Q: A methionine juts from a helix in the site on the target, a DUF3291 domain-containing protein from Shimia. The binder is an 88-residue minibinder.

Target sequence: MVLVAIGAAKLLHWWDMPQFTVLTALSLRQARAMEENLRADVFPHANHFFSLTVWTSPAAMRRFATSGAHRHALKMGSRLTDTSRFHVYWAEEIPRIPDALAEWHTALPEPLRAQVPRDAA

Starting binder: DDDDDDDDSRRRLYRFARKVSRFLKKLGPSGELVERIFKVIDNNEGQSKKDLILRIFFLVLFELIEYEGIDDPSVVFEYFIKLYKLLD

Modelled complex:
């Protein structure tokens, strides 16, 4: 059993992409340095940037979320992105991206589901 | 099931990965990063080719930020442009 956290951020302005990249890279470095981290990725989907982290321990995930470079990224990220709450769930194995996206989408409140674009273009 | 015109797009994606590999070799030792780049393409994970390209951009940029200590957004932007030019 592994603990999965997936969340989305929509970048408000394209010119913030370089700063967003730096903040994201430092947050990923923090996650990957923790022994309990099994996966840490950020990937684009549907005009959002998704973070996917996988953990052996809920306590480790909370330490990541509330400290260090990630805490600084959250402070700066409030200016760069509209963020959704991330969804946390238990899985039998490290999920593939489509599986994690499906879980995230099922957890959306109804008003936010309209923000998942139908376009494949 | 629906559409099988992926062969040409996959070949272009591997060609891009090879160009990125050559770019990285000019910067220094890069073998581990190059393996990760090809693994992203090989595993696919149901992502579109455009999303895979952007993932490769992030792999390279994250490594430069972590390993080389590059944290100036204007320098990161210059590398975005350099990588984008390899798509041609």
């Amino acid at each position: 059993m592994v603990l999965v956290a997936i969340g989305a951020a929509k970048l408000l302005h394209w010119w913030d992409m370089p700063q967003f990249t730096v903040l994201t890279a430092l947050s990923l470095r923090q996650a990957r340095a923790m022994e309990e981290n099994l996966r840490a990725d950020v990937f684009p989907h549907a005009n959002h940037f998704f973070s996917l982290t996988v953990w052996t321990s809920p306590a480790a995930m909370r330490r990541f979320a509330t400290s260090g470079a990630h805490r600084h990224a959250l402070k700066m990220g409030s200016r760069l992105t509209d963020t959704s709450r991330f969804h946390v769930y238990w899985a039998e194995e490290i999920p593939r991206i489509p599986d994690a996206l499906a879980e995230w989408h099922t957890a959306l409140p109804e008003p936010l589901r309209a923000q998942v674009p139908r376009d494949a273009a | 099931d629906d559409d099988d015109d992926d062969d040409d797009s996959r070949r272009r994606l591997y060609r891009f990965a090879r160009k990125v590999s050559r770019f990285l070799k000019k910067l220094g030792p890069s073998g581990e990063l190059v393996e990760r780049i090809f693994k992203v393409i090989d595993n696919n994970e149901g992502q579109s080719k455009k999303d895979l390209i952007l993932r490769i951009f992030f792999l390279v940029l994250f490594e430069l930020i972590e390993y080389e200590g590059i944290d100036d957004p204007s320098v990161v932007f210059e590398y975005f442009i350099k990588l984008y030019k390899l798509l041609d």

How do they meet?

A: The binder's third and fourth helices cover that residue, Met17, and target neighbors such as Pro18, Thr21 and Phe49. Every structure and effect on binding here is computed, not measured. Each mutant is made from, and compared with, the best design so far, called the reference.

Q: Is the mutant with Glu45Met, Ile65Gln, Glu66Lys and Phe80Tyr predicted to bind more tightly, and so worth synthesizing?

A: No, it probably binds far worse, and no reliable pose emerges. Binder Glu45 loses the charge that pairs with target Arg39, Lys66 brings positive charge toward target Arg29, and Gln65 makes a packing position polar. Any could contribute.

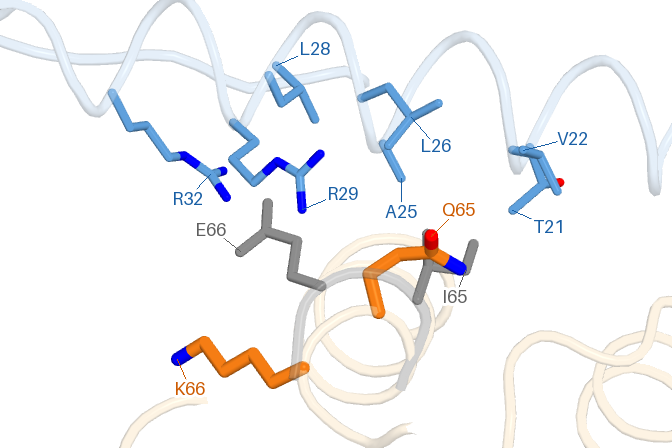
Ile65Gln and Glu66Lys laid onto the earlier pose near target Thr21, Ala25 and Arg29, with old side chains gray, new ones orange and target residues blue. Throughout, dashed lines are the polar contacts of just the one model drawn; a bond that most other predictions lack is treated as absent in the text.

Q: What does Asp51Thr do to target engagement?

A: Engagement is probably much stronger, and this becomes the reference. Binder Asp51 lies against target Pro44, whereas threonine only grazes Ala46 and Asn47. The whole binder shifts: its Leu54 reaches target Trp14 and Met17, its Gln47 meets Ala46, and its Glu45 gives up the salt bridge to Arg39. Shedding a charge beside a nonpolar proline may allow this new seating.

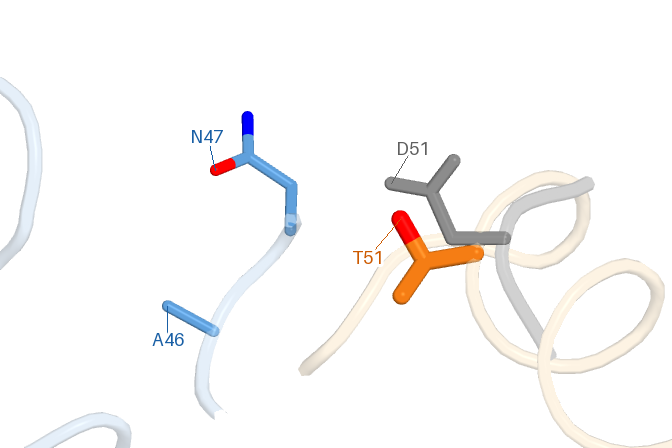
Asp51Thr near target Ala46 and Asn47, with the old binder laid onto the new pose.

Q: Suppose Asn43Glu, Arg55Asn, Pro73Val and Glu78Asp are introduced. What happens to binding?

A: It likely improves, and all four carry forward. Like the arginine, binder Asn55 rests on target Pro44 and hydrogen-bonds to the Ala46 backbone. Val73 extends the proline's contact with target Val22 to Pro18 and Gln19, while positions 43 and 78 make no lasting contact. Binder Glu66 also gains a salt bridge to target Arg32. No single replacement can take the credit.

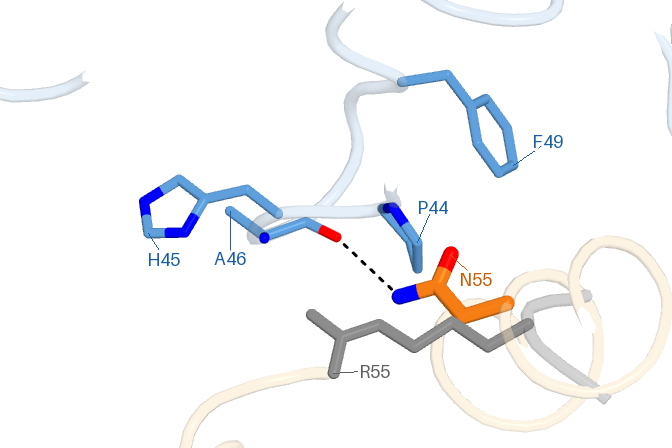
Arg55Asn beside target Pro44 and Ala46.

Q: What would you expect from Asn55Ile?

A: Expect weaker binding, so asparagine stays. Isoleucine still touches target Pro44, but its hydrocarbon side chain cannot hydrogen-bond to the Ala46 backbone, which plausibly explains the loss.

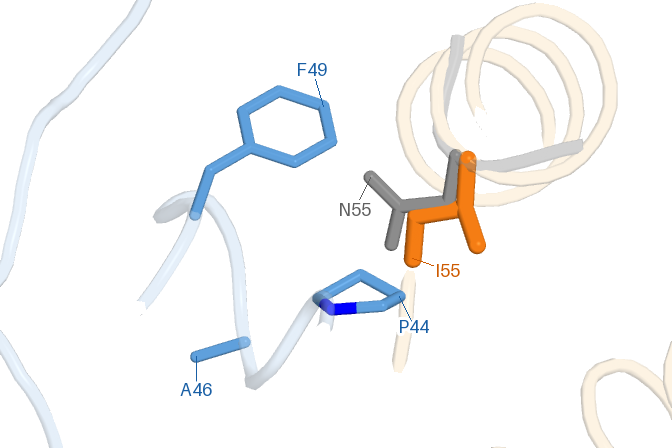
Asn55Ile near target Pro44, Ala46 and Phe49.

Q: Is Ile65Met better, worse or a tie?

A: A predicted tie, so the reference stands. Both nonpolar side chains cover target Thr21, Val22 and Ala25, and the binder's backbone bond to Arg29 survives. Binder Val73 slips off target Pro18 and Gln19 at no evident cost.

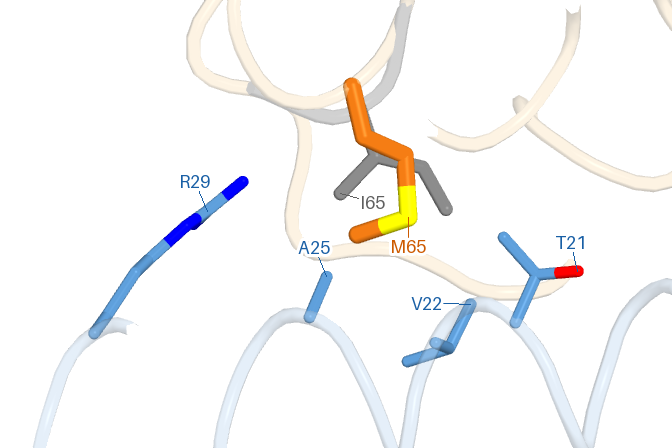
Ile65Met against target Thr21, Val22, Ala25 and Arg29.

Q: Would Asp8Glu, Arg15Lys, Phe62Leu and Asp88Asn be worth making together?

A: Probably not; predicted binding looks unchanged, and none is kept. Only position 62 touches the target, where leucine meets Thr21, Ala25 and Leu28 as phenylalanine does, suggesting that the ring is dispensable. Binder Glu66 loses its salt bridge to target Arg29.

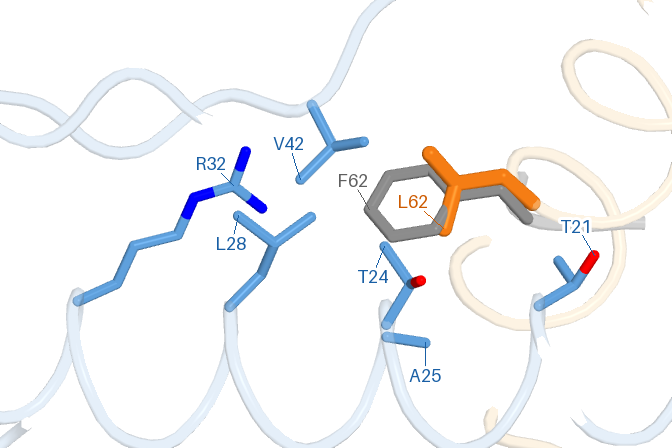
Phe62Leu beside target Thr21, Ala25 and Leu28.

Q: Predict the consequence of Phe58Tyr.

A: Probably no change in engagement, so phenylalanine remains. Either ring fills a largely nonpolar pocket lined by target Met17, Phe20, Thr21, Thr24, Val42, Pro44 and Phe49. The hydroxyl adds a hydrogen bond to the Val42 backbone, perhaps only repaying the cost of leaving water.

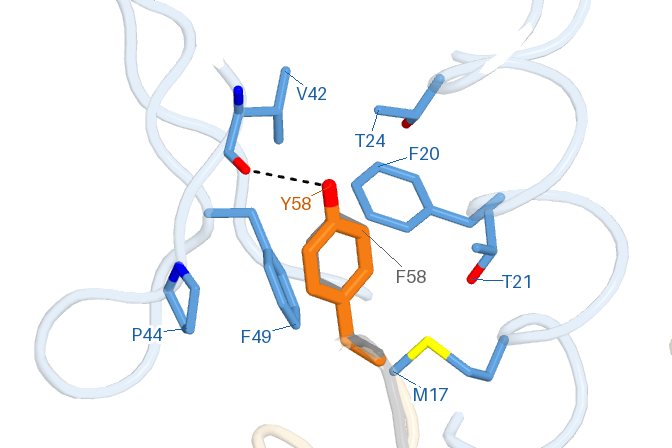
Phe58Tyr among target Met17, Phe20, Val42, Pro44 and Phe49.

Q: If Asn55Trp goes in, what happens?

A: Binding would probably weaken, and the reference holds. Tryptophan reaches target Pro44 and His45 but, like isoleucine, lacks the bond to Ala46. Its bulk may also lever the binder away, since Gln47, Thr51 and Leu59 lose their contacts with the target.

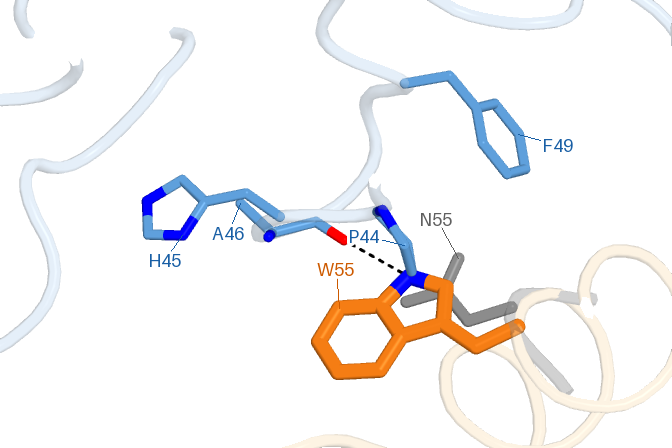
Asn55Trp near target Pro44, His45 and Ala46.

Q: What should I expect with Asn55Gly, Leu61Gln, Ile70Tyr and Phe80Leu?

A: Expect far weaker binding, with no dependable pose, so these are dropped. Glycine removes the side chain that bonds to target Ala46, glutamine replaces a nonpolar partner of Thr21, and leucine offers less surface to Trp14, Met17 and Pro18. Their shares cannot be separated.

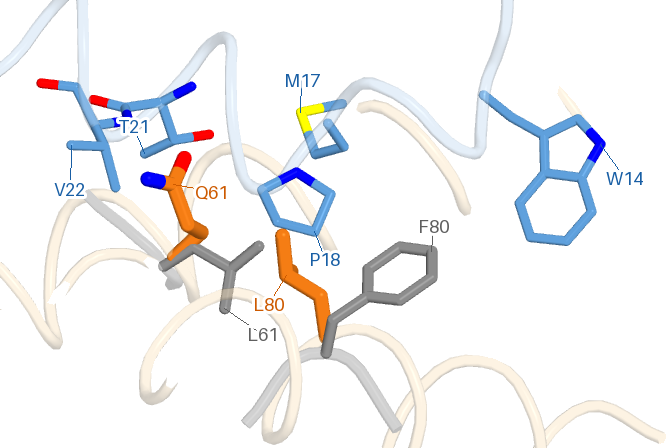
Phe80Leu and Leu61Gln laid onto the earlier pose near target Trp14, Met17, Pro18 and Thr21.

Q: How would you tag Phe62Trp, Ile65Ser, Gly69Glu and Val76Trp together?

A: Predicted far worse, and discarded. With no trustworthy pose, the cause is uncertain. The tryptophans may crowd the target helix around Pro18, Val22 and Ala25, while serine offers little of isoleucine's nonpolar surface.

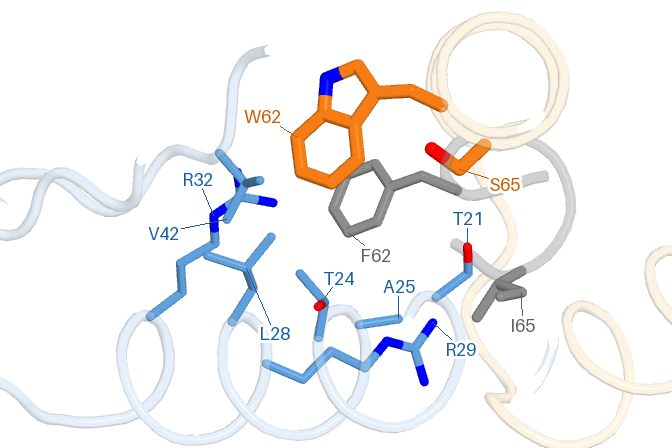
Phe62Trp and Ile65Ser near target Thr21, Ala25, Leu28 and Arg29.

Q: Is a mutant with Arg36Lys, Leu59Phe, Phe62Trp and Ile70Arg worth synthesizing?

A: No, it probably binds far worse, and the model cannot place it reliably. Larger rings must fit against target Pro44 and Leu28, and binder Arg70 adds like charge near target Arg29. Trp62 recurs here, but is never tested alone.

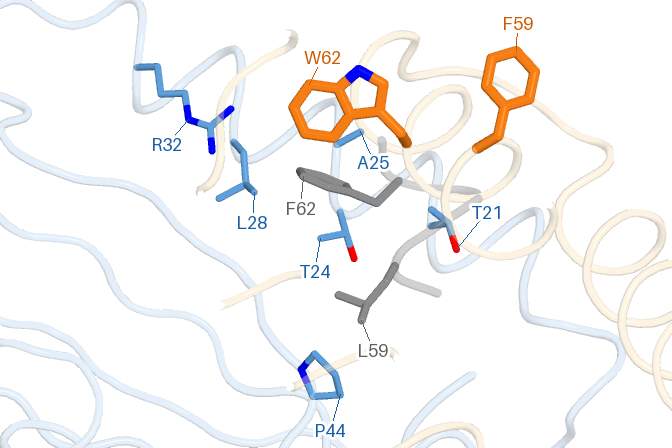
Phe62Trp and Leu59Phe laid onto the earlier pose near target Ala25, Leu28 and Pro44.

Q: How does engagement respond to Thr51Asp, Phe58Val, Phe62Asp and Phe80Leu?

A: It is probably far weaker, without a credible pose, so the reference is unchanged. This undoes the favorable replacement at 51 and strips aromatic rings from the interface. Binder Asp62 also puts a charge where target Ala25 and Leu28 offer nothing to balance it.

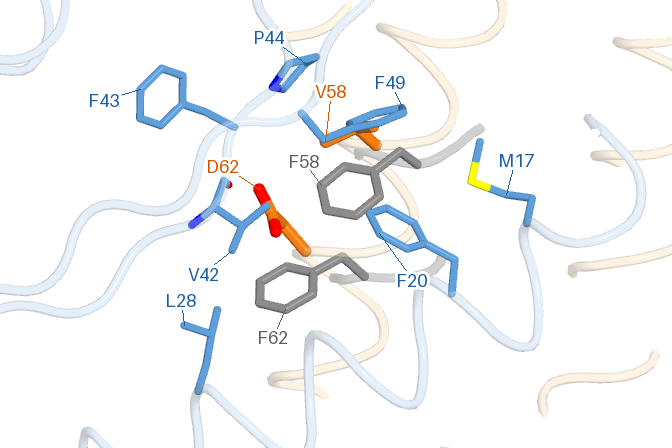
Phe58Val and Phe62Asp laid onto the earlier pose near target Met17, Phe20, Leu28 and Phe49.

Q: Suppose the replacement is Phe77Gln. What follows?

A: Binding would likely improve, making this the new reference. Both side chains lean on target Pro18, so the contacts do not explain the gain. Perhaps a polar residue better suits the rim of the interface.

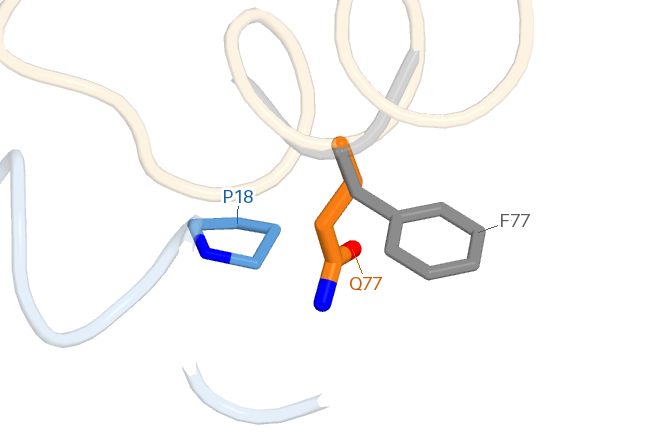
Phe77Gln beside target Pro18.

Q: What would you expect from Glu43Asp, Lys50Met, Glu66Arg and Phe80Trp?

A: Expect much weaker binding, so none is retained. Binder Glu66 forms salt bridges with target Arg29 and Arg32; arginine loses both and sits near Arg32's like charge. Trp80 keeps target Trp14, Met17 and Pro18 but loses Trp15. The charge reversal is a natural suspect, though it is not isolated.

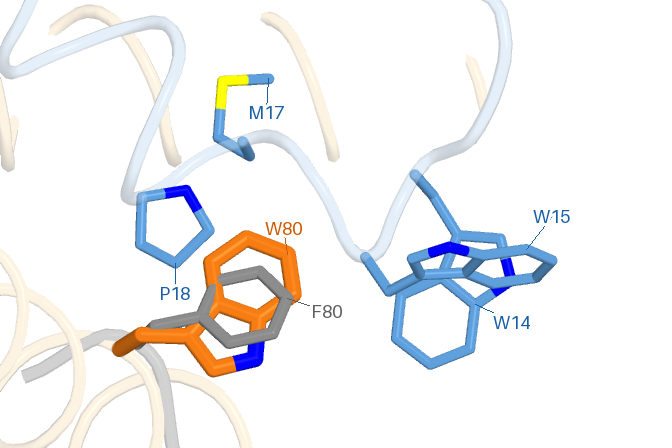
Phe80Trp against target Trp14, Trp15, Met17 and Pro18.

Q: Better, worse or tie for Glu43Lys, Leu61Ile, Ile65Tyr and Glu66Asp?

A: Far worse in the prediction, with no settled pose, and the reference stays. Tyrosine may be too bulky against target Thr21 and Val22, and aspartate, though still negative, may be too short to reach the target's arginines.

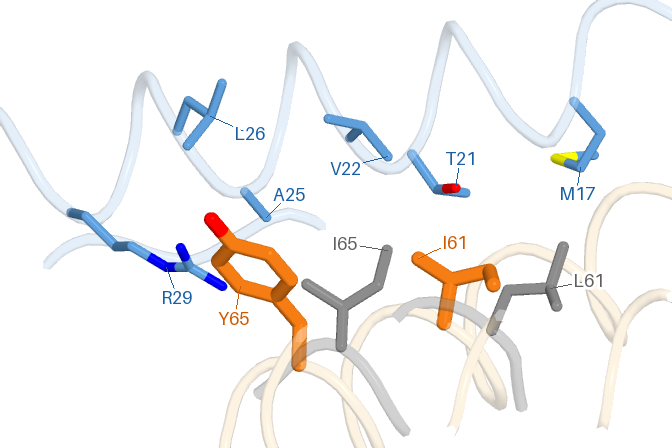
Ile65Tyr and Leu61Ile laid onto the earlier pose near target Thr21, Val22 and Ala25.

Q: Are Leu54Lys, Asn55Tyr, Glu66Lys and Gly69Arg worth synthesizing together?

A: No, binding is probably far worse. Binder Lys54 loses leucine's hold on target Trp14 and only brushes Met17, while Lys66 forfeits the salt bridges. Tyr55 hydrogen-bonds to the backbone of target Ala46 and Asn47, so keeping the Ala46 bond does not appear sufficient.

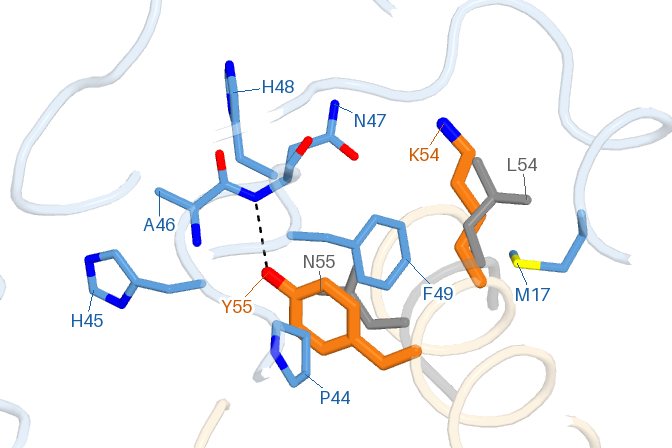
Asn55Tyr and Leu54Lys near target Met17, Pro44, Ala46 and Asn47.

Q: Predict the effect of Asn55Gly, Phe57Tyr, Phe58Leu and Leu61Met.

A: Probably far weaker engagement, so these are set aside. Binder Leu58 touches target Phe43, Pro44 and Phe49 but no longer spans the pocket to Met17, Phe20 and Thr21. Gly55 loses the bond to target Ala46. Met61 stays on target Thr21 and Tyr57 gains a hydrogen bond to it, apparently too little compensation.

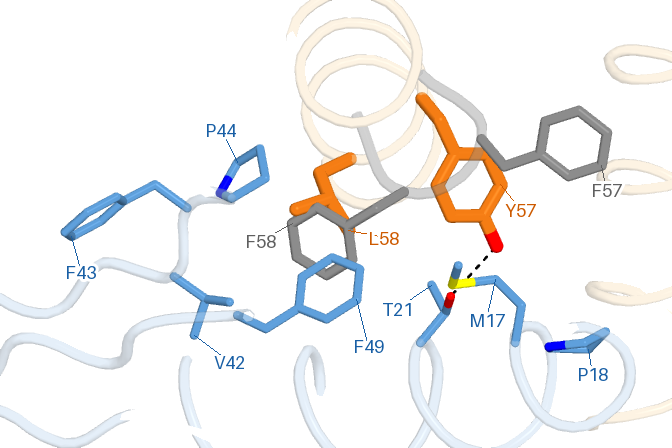
Phe58Leu and Phe57Tyr near target Met17, Thr21, Pro44 and Phe49.

Q: Suppose Phe58Ala, Asp71Glu, Gln77Tyr and Phe80Ile are introduced. What happens?

A: Binding would probably weaken greatly, and no convincing pose is found. Alanine would leave the pocket by target Phe20 and Phe49 mostly empty, isoleucine removes the ring beside target Trp14, and tyrosine restores an aromatic residue where glutamine is preferred to phenylalanine.

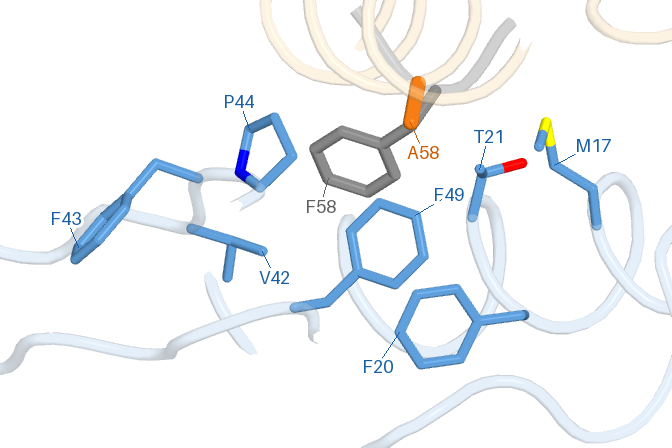
Phe58Ala laid onto the earlier pose near target Met17, Phe20, Val42 and Phe49.

Q: Which design is best overall?

A: The one carrying Asn43Glu, Asp51Thr, Arg55Asn, Pro73Val, Phe77Gln and Glu78Asp. It is predicted to bind far better than the start, with a confidently modelled interface.

Final binder: DDDDDDDDSRRRLYRFARKVSRFLKKLGPSGELVERIFKVIDENEGQSKKTLILNIFFLVLFELIEYEGIDDVSVVQDYFIKLYKLLD

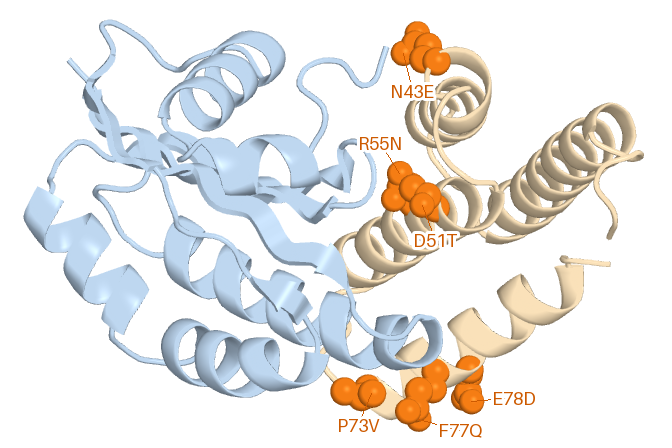
The final complex, with the target pale blue, the binder pale orange and side chains that differ from the start as orange spheres.

Q: What does this target want from a binder?

A: The predictions favor a nonpolar center with polar edges. Binder position 58 takes phenylalanine or tyrosine in the pocket between target Met17 and Phe49, while Leu54 and Phe80 cover target Trp14 and Met17. Along the target helix, phenylalanine or leucine suits 62, isoleucine or methionine suits 65, and valines sit at 73 and 76. At the edges, the models favor threonine over aspartate at 51, glutamine over phenylalanine at 77, Asn55 bonding to the target's Ala46 backbone, and Glu66 facing target Arg29 and Arg32.

They disfavor isoleucine or tryptophan at 55. Shrinking the rings at 58 or 80, putting polar or oversized residues against the target helix, and bringing positive charge toward its arginines also look unfavorable, though those warnings rest on mutants with several replacements at once.